Designing a minibinder against a Saccharopolyspora transcription antitermination regulator

Target, a transcription antitermination regulator from Saccharopolyspora (possibly a single domain of it): MGRLRDSADEFAFTMAEVARELMQARTVTETLVRVSQLCVETVPGCDHAGVLLVRGEQVQTLASTSQLVVDSDRAQGELREGPCYDAARDATWFRVVHMGAEKRWPRYAPRARELGIGAMMGFQLFTDSDQLGALDMYADQPYGFTAMSEQLAWIFASHATVAVAASRAGDQLRLSE

Starting minibinder: MDFKKAKLDLLIANLRKAHTAIFEFFIKYASNSGGDDPDEDDEEFSKEFSKLIKKIRKETKKVLKELKKIKKQ

All structures and binding changes described here are computed predictions, not measurements.

Problem: In round 1, what does I56H/R57W/T60Q do in the binder's second helix?

Solution: It comes out far behind the reference, here the starting design, in the prediction. The original residues all lie by target W154, with I56 only grazing it and T60 also resting on target S158. The variant has no reliable placement on the target, so the loss cannot be traced to any one substitution.

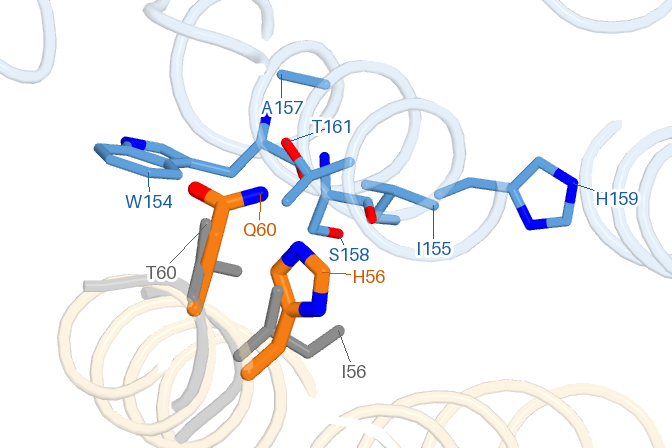
T60Q and I56H laid onto the earlier pose near target W154, S158 and T161, with old side chains gray, new ones orange and target residues blue. Throughout, dashed lines are the polar contacts of just the one model drawn; the discussion ignores those that don't recur across predictions.

Problem: Round 2 pairs a loop substitution with one in the second helix. How does D36Q/I56L fare?

Solution: Predicted affinity decreases sharply. Binder D36 has no lasting contact, and I56 only brushes target W154, I155 and S158. The variant's binding mode is uncertain, and such sparse original contacts do not explain the drop.

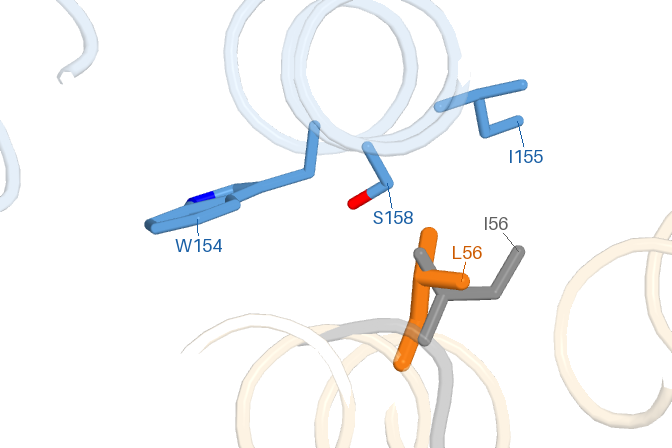
I56L beside target W154, I155 and S158.

Problem: What follows in round 3 from R16K/I53L/L64Q, spread over both helices?

Solution: The modelled interaction gets weaker. Binder K16 keeps the contact with target V162, but L53 holds only target Q151 and loses I155. Binder L64 packs against target T92, Q124, L125 and T161, whereas Q64 offers only a hydrogen bond to the Q124 backbone. That bond may be poor compensation for the lost packing.

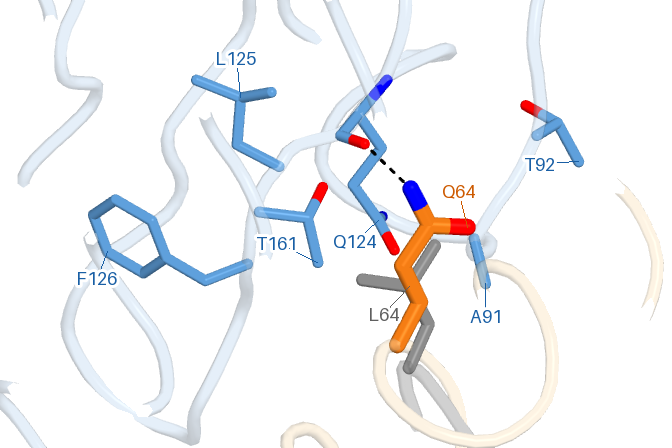
L64Q near target T92, Q124, L125 and T161.

Problem: How does round 4's F49W/T60D, in the second helix, compare?

Solution: It is a much poorer predicted binder, with no dependable pose. In the reference, binder F49 lies against target M148 and Q151, and T60 against target W154 and S158. A larger ring could crowd the first site, and a charge could be costly to bury at the second, but neither idea is tested alone.

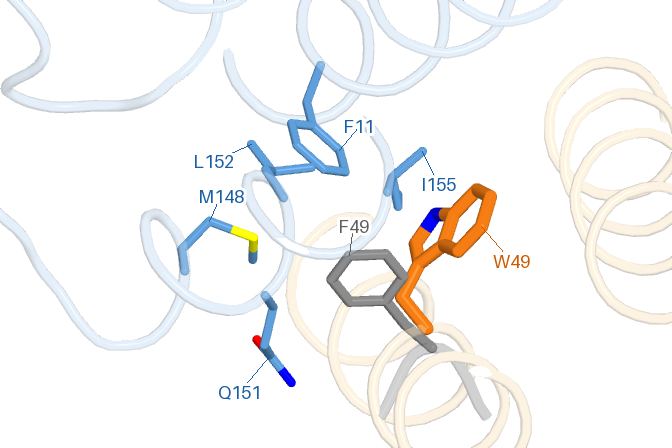
F49W laid onto the earlier pose near target M148, Q151 and L152.

Problem: And what of F49W/I56E/R57L, along the same helix, in round 5?

Solution: It is predicted to impair binding severely, again leaving the complex unresolved. Besides enlarging binder F49, it puts a charge near target W154 and I155 and replaces the arginine lying against W154. Tryptophan at 49 is shared with round 4, which casts suspicion on it without isolating it.

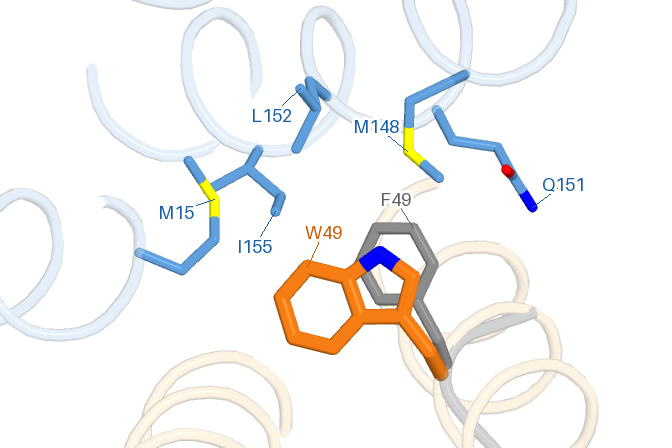
F49W laid onto the earlier pose near target M15, M148 and I155.

Problem: Round 6 moves to the first helix. What is the effect of F23V/F26V?

Solution: Predicted affinity decreases. Binder F23 reaches target A19, L22, M23 and I155, while V23 merely skims M15 and A19. Binder position 26 trades target M15 and I155 for F11 and A12. Valine is probably too short to span this hydrophobic surface, at least when both rings go together.

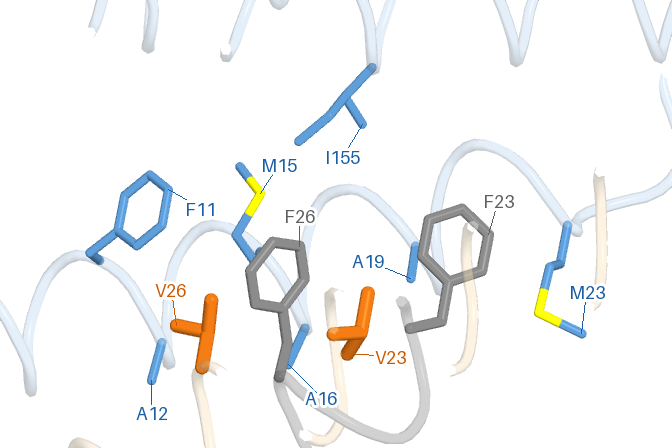
F23V and F26V facing target F11, M15, A19, M23 and I155.

Problem: What does L64F alone, late in the second helix, do in round 7?

Solution: The variant comes out behind in the prediction. Binder F64 keeps leucine's contacts with target T92, Q124, L125 and T161 and adds F126, so lost contacts are not the explanation. A flat, rigid ring may fit these strands less comfortably than leucine.

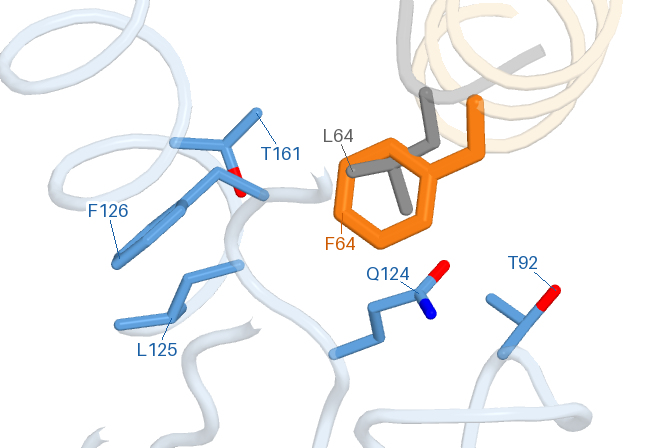
L64F among target T92, Q124, L125, F126 and T161.

Problem: How does I12M, early in the first helix, fare in round 8?

Solution: The modelled interaction gets far weaker, and no trustworthy pose emerges. Binder I12 rests on target A165 and A166. Methionine is also hydrophobic, so the compact, branched shape of isoleucine may matter against these small residues.

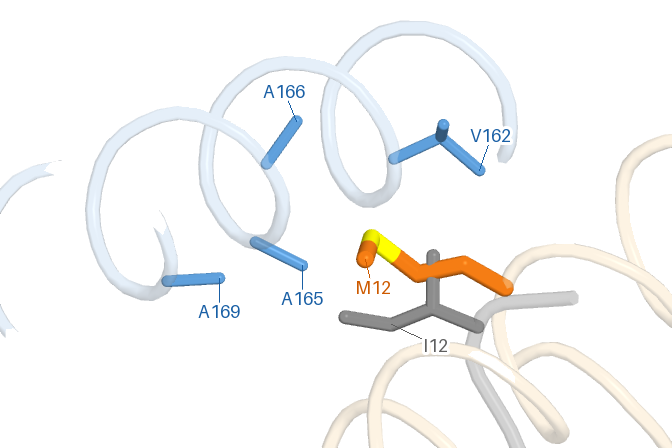
I12M near target V162, A165 and A166.

Problem: In round 9, what comes of D37S/T60H, in the loop and second helix?

Solution: It is predicted to improve binding and becomes the reference. Binder position 37 has no persistent contact before or after. Binder T60 lies on target W154 and S158; H60 keeps W154, packs against T161, and hydrogen-bonds to both T161 and the Q124 backbone. A ring that can stack and form hydrogen bonds plausibly suits this partly polar spot, though a contribution from D37S cannot be excluded.

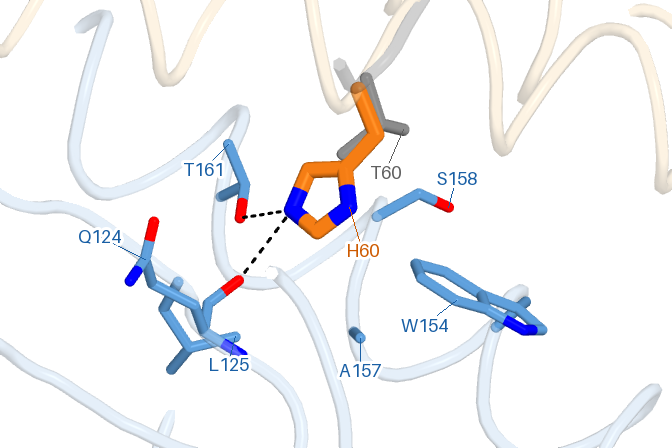
T60H among target Q124, W154, S158 and T161.

Problem: What happens in round 10 with L64Y, in the second helix?

Solution: Predicted affinity decreases. Binder Y64 hydrogen-bonds to target Q124 and reaches T127, but gives up leucine's contact with L125. Far away, binder Y29, A30 and F45 lose target D9, F13 and A8, respectively. Together with L64F, this suggests that an aromatic ring fits poorly here.

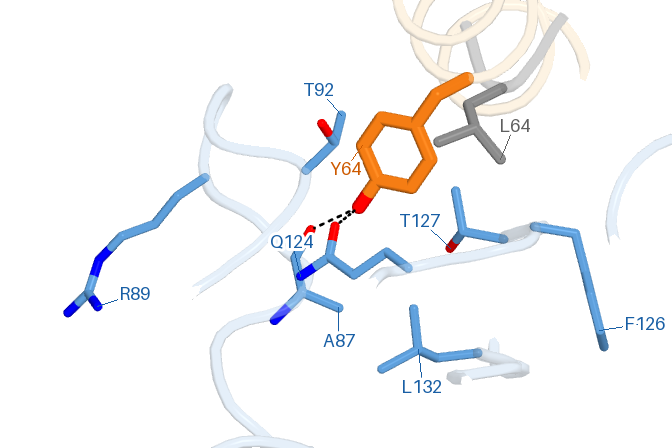
L64Y near target T92, Q124, F126 and T127.

Problem: How does round 11's F23L/I53Y/K68D, involving both helices, turn out?

Solution: It falls far behind in the prediction. Binder L23 and Y53 both lose target I155. Binder K68 hydrogen-bonds to the backbones of target R89 and T127, whereas D68 hardly reaches T127, and binder H60 loses its bond to target Q124. Uncovering I155 and placing a negative charge near target D90 and D128 could both contribute.

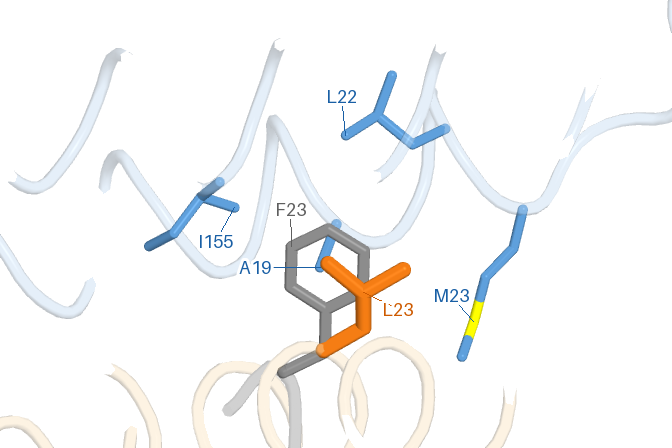
F23L beside target A19, L22, M23 and I155.

Problem: What does S46F, early in the second helix, do in round 12?

Solution: The modelled interaction gets stronger, and this variant is the new reference. Binder S46 has no stable contact, while F46 packs against target A8, F11 and M148. Neighbouring binder F49 also picks up target L152. The ring appears to cover a hydrophobic patch that serine leaves unused, and as a lone substitution it earns the credit.

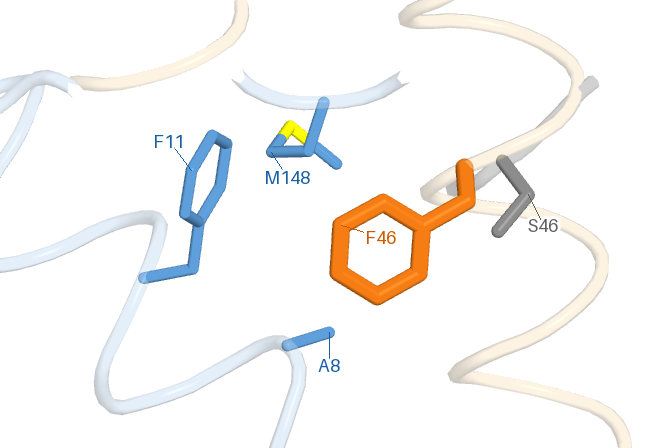
S46F beside target A8, F11 and M148.

Problem: Round 13 changes a residue in each helix. How does S33E/F45L compare?

Solution: It is a poorer predicted binder. Binder F45 covers target A8, F11 and A12, but L45 retains only A8. Binder S33 lightly touches target D9 and F13, and E33 makes no lasting contact. The smaller leucine may leave F11 less covered, and glutamate may be repelled by D9.

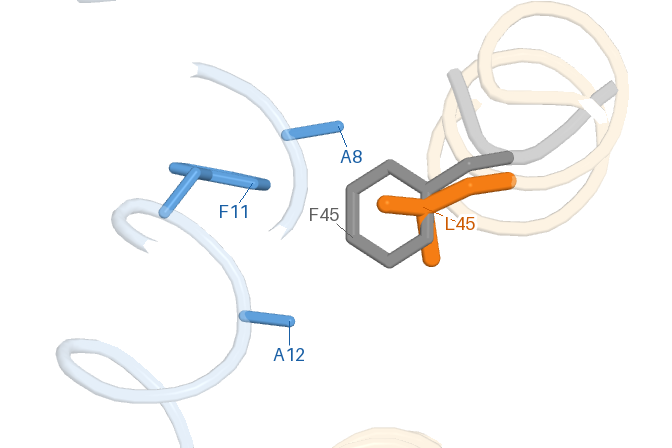
F45L beside target A8, F11 and A12.

Problem: What is the result in round 14 of R16Q/H19Q/L67M, across both helices?

Solution: It comes out ahead in the prediction and is carried forward as the reference. Binder Q16 settles onto target V162, which R16 only grazes. Binder Q19 also reaches V162 and hydrogen-bonds to the backbone of target S158, replacing histidine's bonds to the I155 and H159 backbones. Binder M67 keeps target F126 but loses A165. Neutral, flexible glutamines may fit around V162 better, although the gain belongs to the set as a whole.

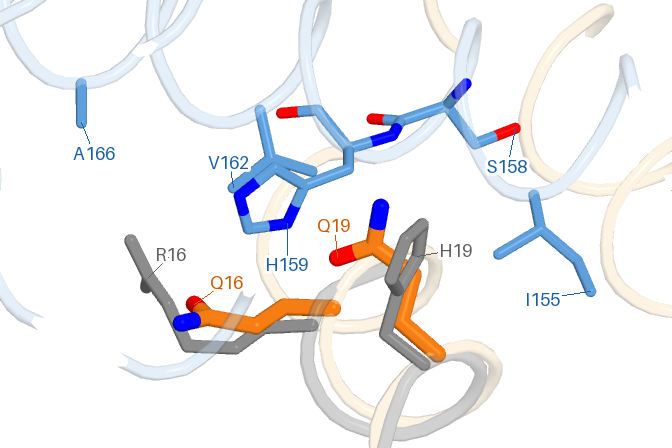
H19Q and R16Q near target S158, H159 and V162.

Problem: How does A30G/F49L/L64A, again in both helices, fare in round 15?

Solution: It is predicted to impair binding. Binder position 30 stays marginal, but L49 keeps only target F11, losing M148, Q151 and L152. Binder A64 loses target L125 and scarcely meets T92 and Q124. These shorter side chains probably leave gaps, and binder Y29 also slips off target A8, D9 and A12.

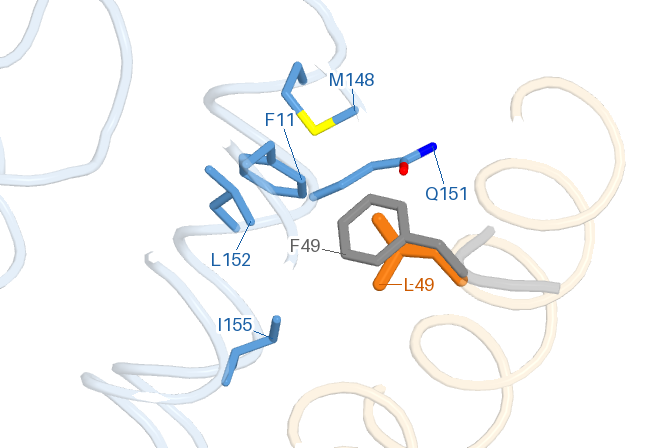
F49L near target F11, M148, Q151 and L152.

Problem: In round 16, what do the substitutions I12L/L15I/F49Y do to the two helices' hold on the target?

Solution: Predicted affinity decreases greatly. Binder L12 adds target V162 and A166 to A165, and I15 keeps target S158 and V162. Binder Y49 holds target M148 and Q151 but loses F11 and L152, perhaps because its hydroxyl suits that hydrophobic site poorly. The contacts alone do not account for so large a loss.

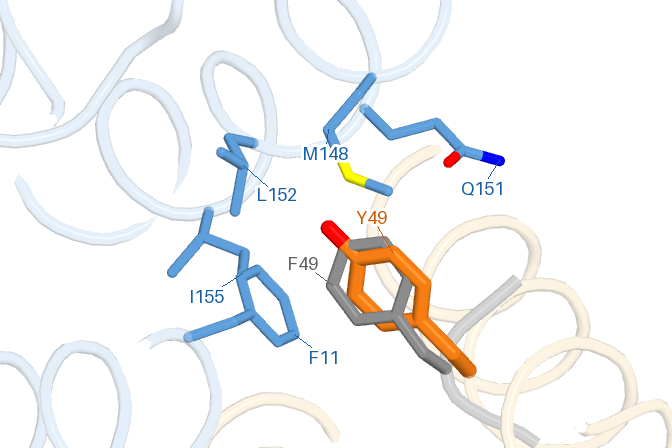
F49Y near target F11, M148, Q151 and L152.

Problem: What does round 17's F26V/P38T, in the first helix and loop, bring?

Solution: Predicted binding is about unchanged, and the reference stays. Binder V26 keeps target M15 but loses F11, A16 and I155, while position 38 remains without steady contact. The ring at 26 thus seems dispensable in this setting, which hints that F23V matters more in round 6, although the background differs.

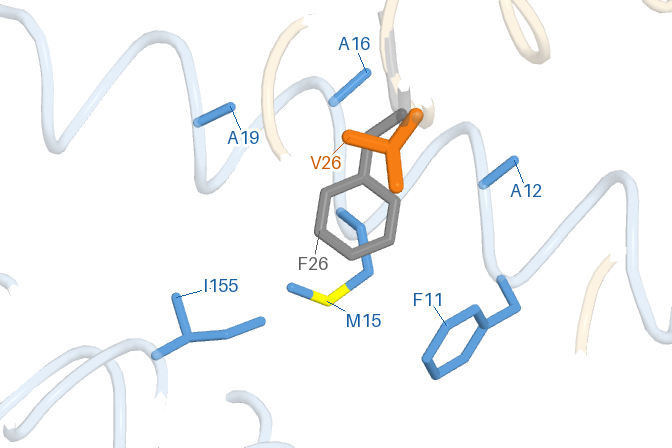
F26V facing target F11, M15, A16 and I155.

Problem: What is the effect of A30L, in the first helix, in round 18?

Solution: The variant comes out roughly level in the prediction and is not kept. Binder L30 packs against target A12 and F13, which alanine only brushes. However, binder I27 loses target A16 and R20, and Q19 loses packing on target S158, so gains and losses may cancel.

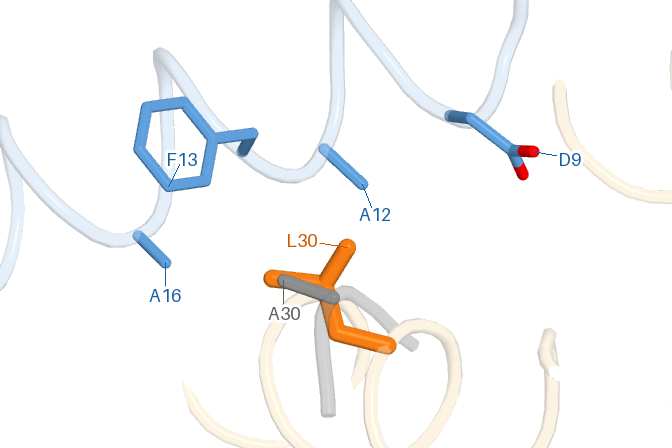
A30L near target A12, F13 and A16.

The best design overall is that of round 14, carrying R16Q/H19Q/D37S/S46F/T60H/L67M. It is a far better predicted binder than the start, with a confidently modelled interface.

Final minibinder: MDFKKAKLDLLIANLQKAQTAIFEFFIKYASNSGGDSPDEDDEEFFKEFSKLIKKIRKEHKKVLKEMKKIKKQ

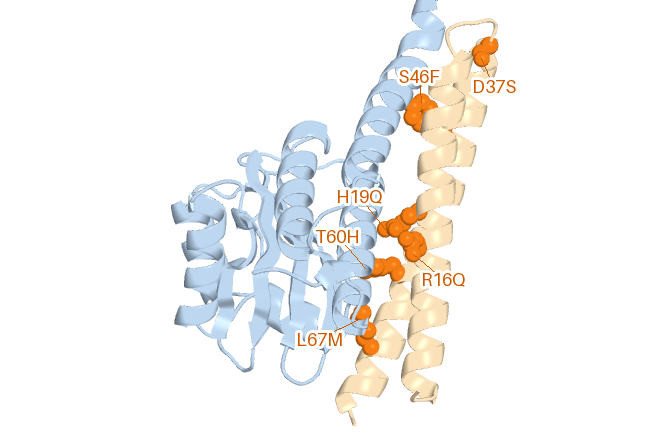
The final complex, with the target pale blue, the binder pale orange and the side chains that differ from the start as orange spheres.

For this target, the predictions favor broad hydrophobic coverage of its helices. Binder F45, F46 and F49 gather around target F11, with the latter two reaching M148, and phenylalanine at 46 is the one gain shown in isolation. Binder F23 and I53 meet target I155, I12 rests on target A165, and L64 fits against the target's strands. Binder positions 26 and 30 appear more tolerant.

Polar side chains are favored where they can pack as well as hydrogen-bond: binder H60 between target W154, T161 and the Q124 backbone, Q19 at target S158 with Q16 nearby on V162, and K68 at the backbone of target R89 and D90. The evidence for these comes from combined substitutions.

The predictions argue most directly against aromatic rings at binder position 64 and methionine at 12. Less certainly, they disfavor replacing F49, shrinking F23, F45 or L64, and introducing acidic residues at 56, 60 or 68. An added contact or hydrogen bond does not by itself raise predicted affinity, and seems most useful when the surrounding packing is preserved.